Side-chain edits in a minibinder against a YdhG-like protein

The target was a YdhG-like domain-containing protein from Lactobacillaceae.

Target sequence: MEEMPMAEHLDADLAVLTPYLEKLGATPHRAQLITLLNWVHTTFPQLKARVAWNQPMFTDHDTFIIGFSTAKDHLNIALESHTLDSYRNAITAAGDKTTKMLWQVAFDAPINHKLLAEIIQYNMTTKQTMTTFWRP

Starting binder sequence: SREEKIKDADNMLIYITRMYSAISDSVANAEEYGDTDEAAKDDIDLLIFFMKDYVKLKKEIEAEA

All structures and effects were computed rather than measured, with each effect drawn from a comparison of predicted interfaces.

Variant 1. The edit was Phe49 to His, in the binder's second helix, where the phenylalanine rested against target residues Trp53 and Asn54. The predicted effect was neutral, and the starting design remained the baseline. Histidine kept both neighbours, although binder Asp53 lost its hydrogen bond to target Trp53. A smaller, more polar ring apparently covered this surface about as well.

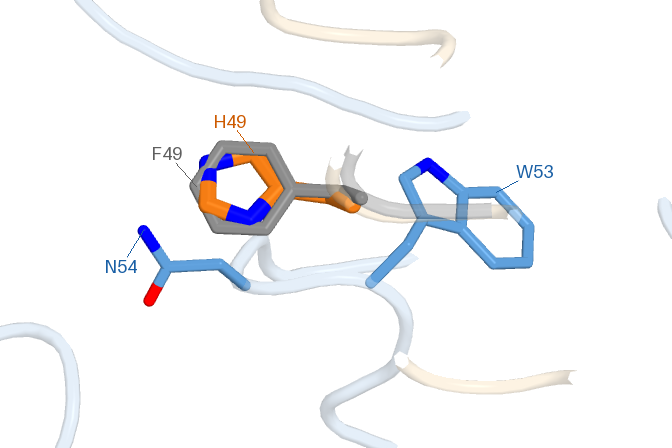
Phe49 to His beside target Trp53 and Asn54, with the old side chain in gray, the new one in orange and target residues in blue. Throughout, dashed lines are the polar contacts of just the one model drawn; the text goes by what most predictions agree on, which may be fewer bonds.

Variant 2. In the binder's first helix, Met19 to Ala shortened a side chain that lay against target Met101. The predicted effect was negligible, so the edit was set aside. Alanine still reached Met101, and binder Leu46 now touched it too, which may have made up for the missing hydrophobic bulk.

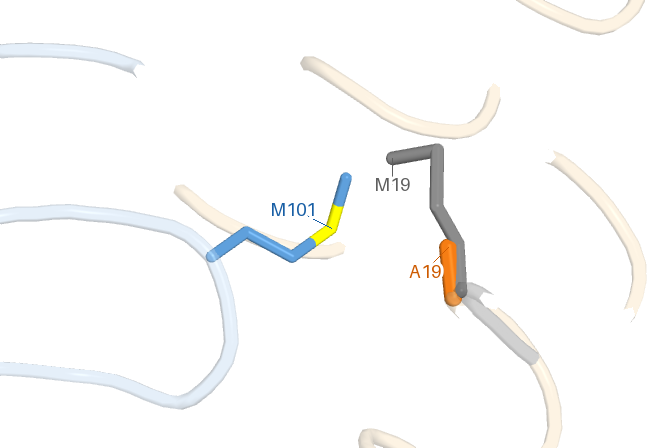
Met19 to Ala, shown with target Met101.

Variant 3. Tyr33 to Pro replaced a ring that leaned on target Lys100 from the binder's first helix. With a neutral predicted effect, the baseline stood. Proline made no lasting contact with the target, suggesting that the tyrosine had contributed little. Proline often disrupts helices, but it was probably tolerated because this one was about to end.

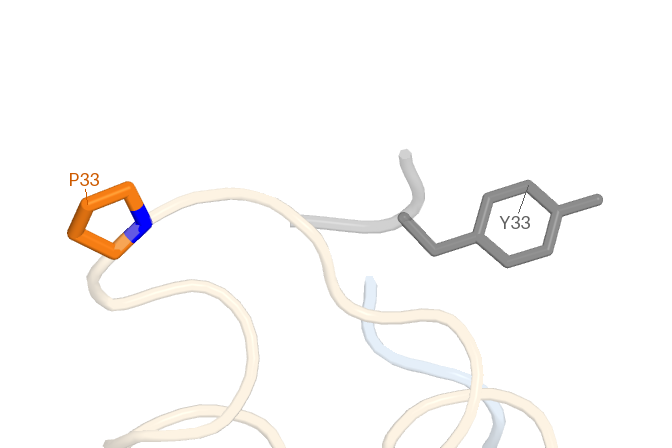
Tyr33 to Pro, with the old binder overlaid on the new pose and no target residue near enough to draw.

Variant 4. Asn11 to Phe changed a first-helix residue that sat against target Thr132 and Trp134 and hydrogen-bonded to the target backbone at Phe133 and Trp134. The predicted effect was negative, and asparagine was retained. Phenylalanine found no stable partner, and binder Asp42 lost its hydrogen bond to target Asn76. Exposed backbone offers polar groups that an amide can satisfy and a phenyl ring cannot, a likely reason for the decline.

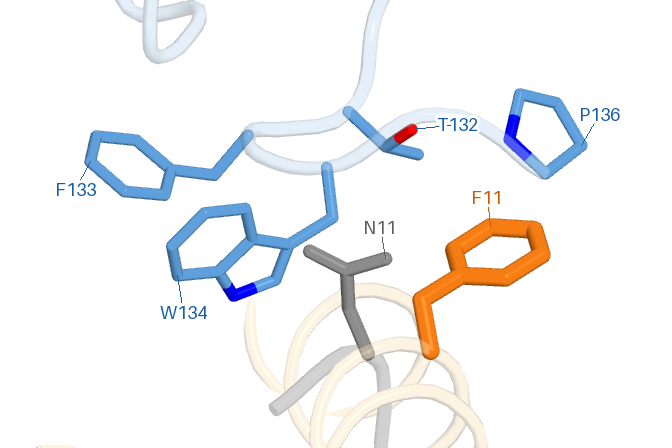
Asn11 to Phe, with target Thr132, Phe133, Trp134 and Pro136.

Variant 5. On the binder's second helix, Phe50 to Met exchanged a ring that touched target Trp53 and Trp134 for a flexible chain. This was neutral in the prediction and was not carried forward. Methionine met the same tryptophans, so an aromatic ring did not seem necessary for covering them.

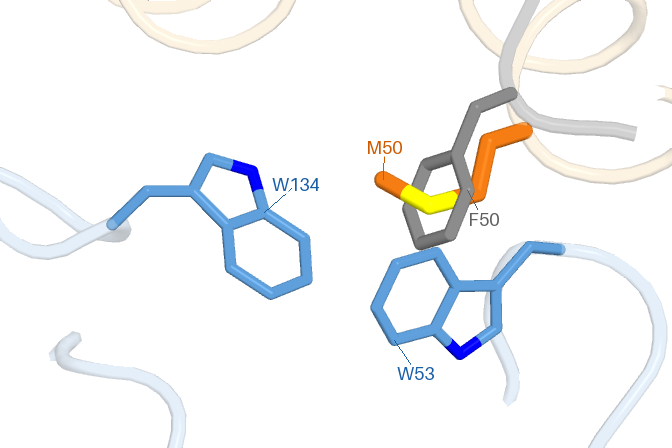
Phe50 to Met near target Trp53 and Trp134.

Variant 6. Ala22 to Trp enlarged a first-helix residue in contact with target Lys100. The baseline kept its alanine, because the predicted effect was negative. Tryptophan spread across target Ser81, Lys100 and Met101, while binder Tyr15 lost contact with Met101. The bulky indole may have disturbed existing packing, a reminder that touching more of a target need not improve the fit.

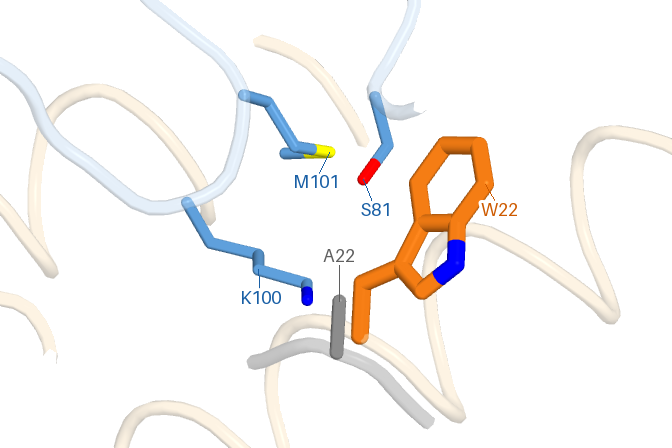
Ala22 to Trp among target Ser81, Lys100 and Met101.

Variant 7. One turn further along that helix, Ser26 to Gly removed a small polar side chain that also met target Lys100. The predicted effect was positive, and this variant became the baseline. Glycine only grazed the lysine, and no new contact accounted for the gain. Although glycine usually costs a helix some stability, here it may have left more room for the long lysine side chain.

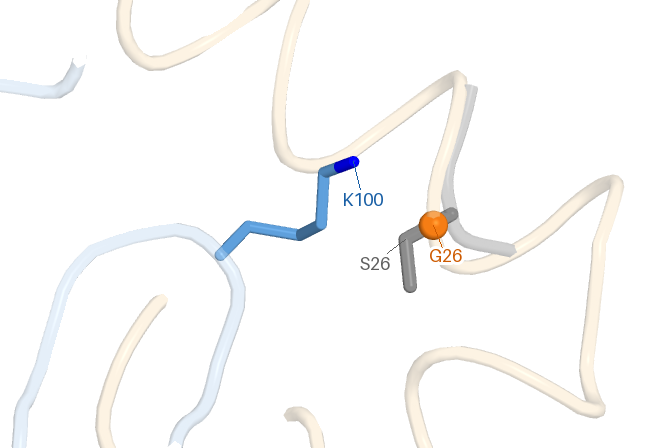
Ser26 to Gly next to target Lys100.

Variant 8. Met12 to Leu altered a first-helix residue lying against target Trp53. It had a positive predicted effect and joined Gly26 in the baseline. Leucine stayed on Trp53, but the binder shifted on the target, and its Asp8 formed a salt bridge with target Arg50. Binder Asn11 now touched target Trp53 and Phe133, giving up its contact with Thr132 and its side-chain hydrogen bonds to the backbone of Phe133 and Trp134. The branched, less flexible leucine may have seated better on the indole, though its own contribution could not be separated from the wider rearrangement.

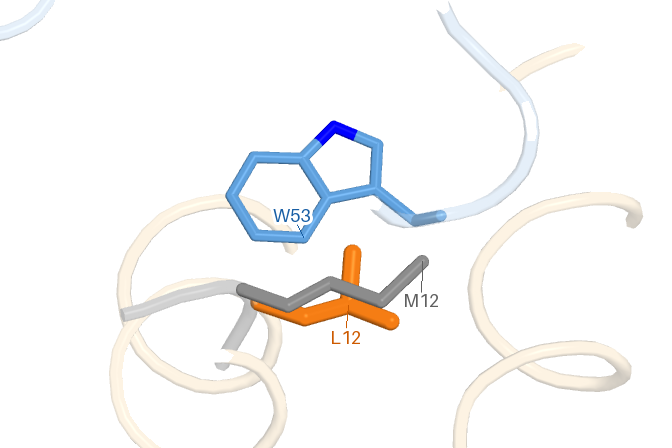
Met12 to Leu at target Trp53, with the old binder superimposed on the new pose.

Variant 9. In the binder's second helix, Asp53 to Phe replaced an acid that by now touched target Trp53 without hydrogen-bonding to it. The predicted effect came out positive, so Phe53 was carried forward. The new ring lay against the same tryptophan. A nonpolar surface probably suited the indole better than a carboxylate, which is costly to shield from water when it has no polar partner.

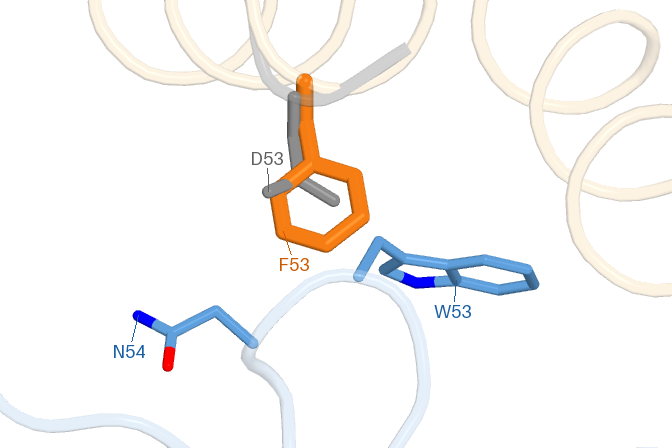
Binder Asp53 to Phe, with target Trp53 and Asn54.

Variant 10. Asp35 to Tyr fell in the loop between the binder's helices, where the aspartate had no persistent contact with the target. A positive predicted effect brought this edit into the baseline. Tyrosine settled against target Thr99 and Lys100, and binder Asp25 gained a salt bridge to that lysine. Lysine has a hydrocarbon stem and a charged tip, so a ring alongside it and an acid near its end plausibly complemented each other.

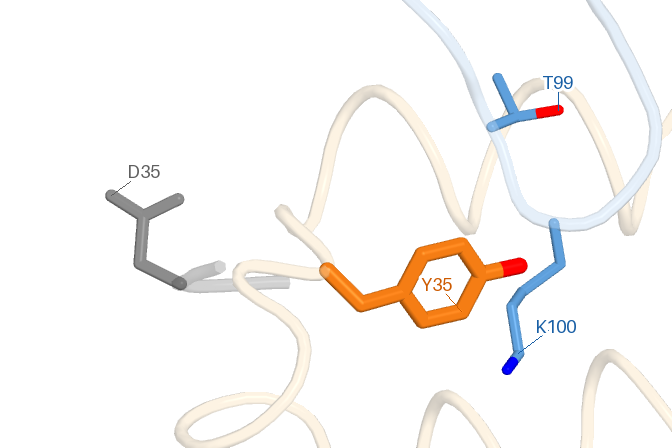
Asp35 to Tyr by target Thr99 and Lys100, with the old binder aligned to the new pose.

Variant 11. Ala22 to Gln lengthened a first-helix residue that now only brushed target Ser81, Lys100 and Met101. The predicted effect was neutral, and alanine stayed. Glutamine made fuller contact with all of them, to no evident benefit. This site seemed to accept a slim, flexible side chain more readily than the earlier tryptophan, although the two were tested on different baselines.

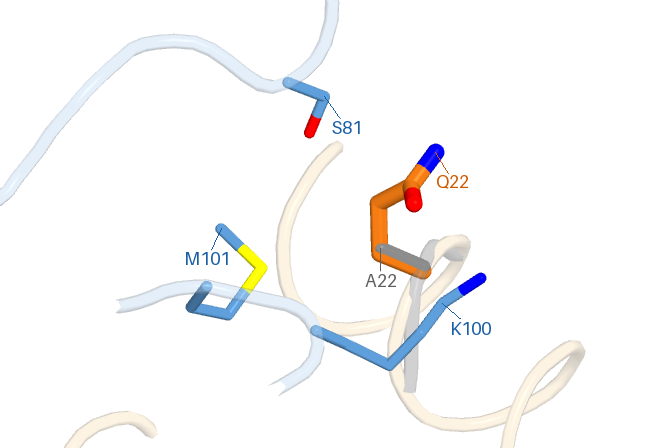
Ala22 to Gln, shown with target Ser81, Lys100 and Met101.

Variant 12. Near the start of the binder's first helix, Glu4 to Asp shortened an acid that formed a salt bridge with target Arg50. The prediction was essentially unchanged, and the baseline held. Aspartate kept the charge but made no regular contact with the target, presumably for lack of reach. The bridge therefore appeared to add little.

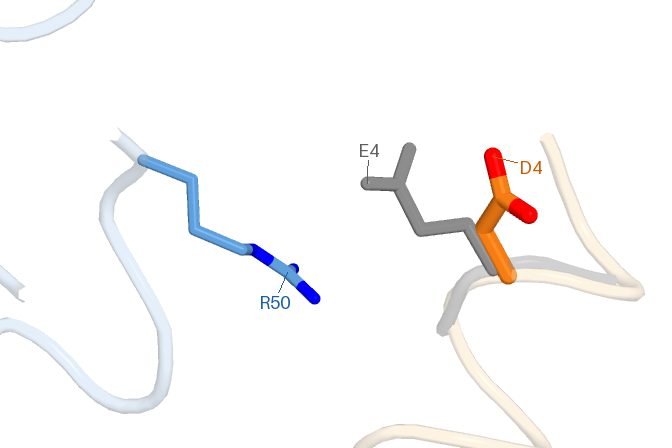
Glu4 to Asp, with target Arg50.

Variant 13. Glu4 to Trp swapped the same partner of target Arg50 for a large aromatic residue. Again the predicted effect was neutral, and the edit was left behind. Tryptophan only skimmed target Arg50 and Asp62. An indole can stack favourably on arginine, but such glancing contact probably offered little.

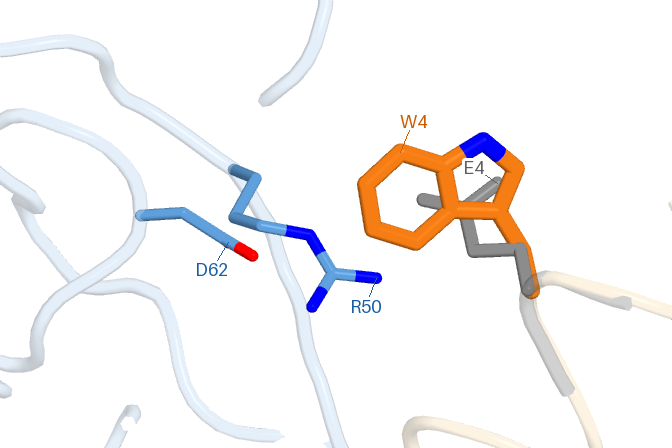
Glu4 to Trp, with target Arg50 and Asp62.

Variant 14. Glu4 to Ala cut the side chain that paired with target Arg50 back to a methyl group. Glutamate remained in the baseline, as the predicted effect was negligible. Alanine had no sustained contact with the target. Similar results from acidic, aromatic and small replacements suggested a permissive position, perhaps because binder Asp8 also paired with Arg50 in the baseline.

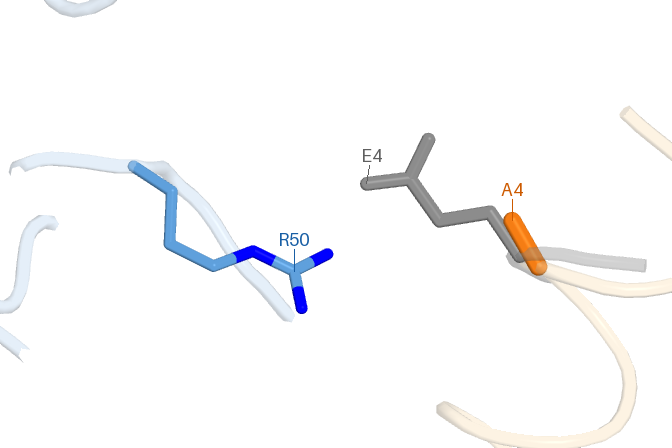
Glu4 to Ala, with target Arg50.

Variant 15. Phe50 to Asn put a small amide in place of a second-helix ring that at this stage rested on target Trp53. The predicted effect proved neutral, and phenylalanine was kept. Asparagine hardly reached the tryptophan, so the contacts alone did not explain the tolerance. Other binder residues, including Leu12 and Phe53, may have covered Trp53 well enough.

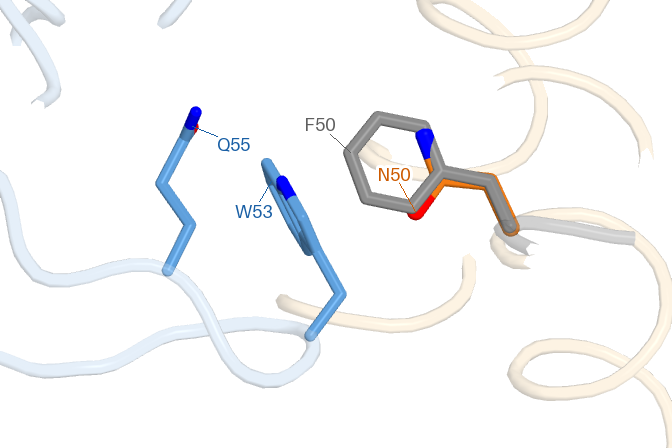
Phe50 to Asn near target Trp53 and Gln55.

Variant 16. Asp42 to Glu extended a second-helix acid that hydrogen-bonded to target Gln104. Its predicted effect was neither positive nor negative, leaving the baseline as it was. Glutamate kept that bond and added another to target His74. The cost of ordering a longer side chain may have offset the extra bond.

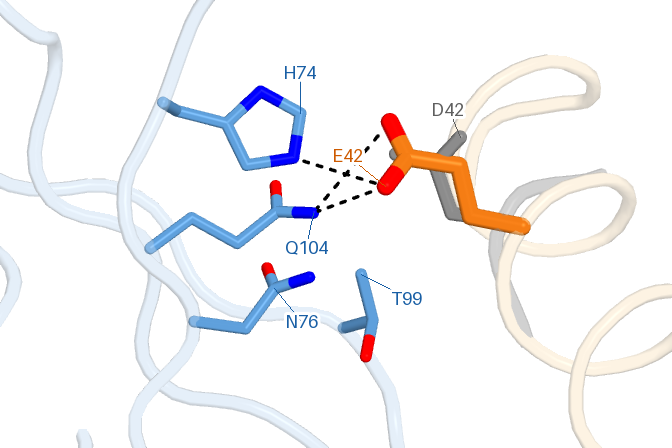
Asp42 to Glu among target His74, Asn76, Thr99 and Gln104.

The best design overall was variant 10, which combined Ser26 to Gly, Met12 to Leu, Asp53 to Phe and Asp35 to Tyr. Relative to the start, the predicted effect was large and positive, and the interface was modelled with confidence.

Final binder sequence: SREEKIKDADNLLIYITRMYSAISDGVANAEEYGYTDEAAKDDIDLLIFFMKFYVKLKKEIEAEA

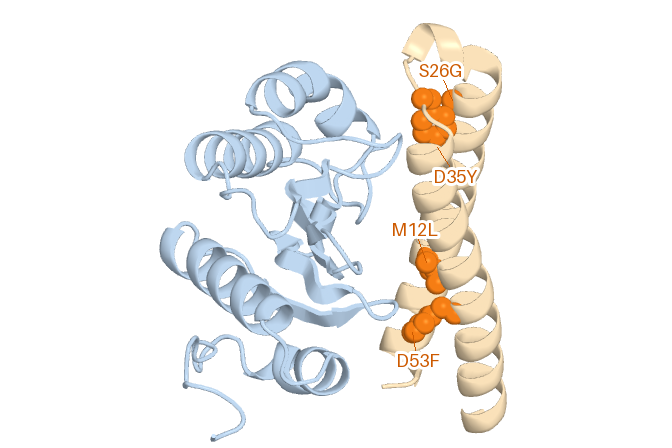
The whole final complex, with the target in pale blue, the binder in pale orange and side chains that differ from the start as orange spheres.

Against this target, the predictions favoured nonpolar cover for its Trp53, with leucine at binder position 12 and phenylalanine at 53. Binder Asn11 and Tyr15 spanned target Trp53 and Trp134, while binder Ile14 lay on Trp134 and binder Arg18 bonded to the backbone of target Arg135.

At the target loop from Thr99 to Leu102, they favoured tyrosine at binder position 35 and glycine at 26, with binder Asp25 pairing with target Lys100. Binder Asp43 hydrogen-bonded to this loop, and binder Ala39 and Leu46 sat against it. Positions 14, 15, 18, 25, 39, 43 and 46 were never edited, so their roles rested on modelled contacts alone.

Binder positions 4, 19, 33, 42, 49 and 50 accepted the single edits tried without gaining from them. The edits to avoid were phenylalanine at 11, where the predictions preferred a small polar amide, and tryptophan at 22, where alanine was enough.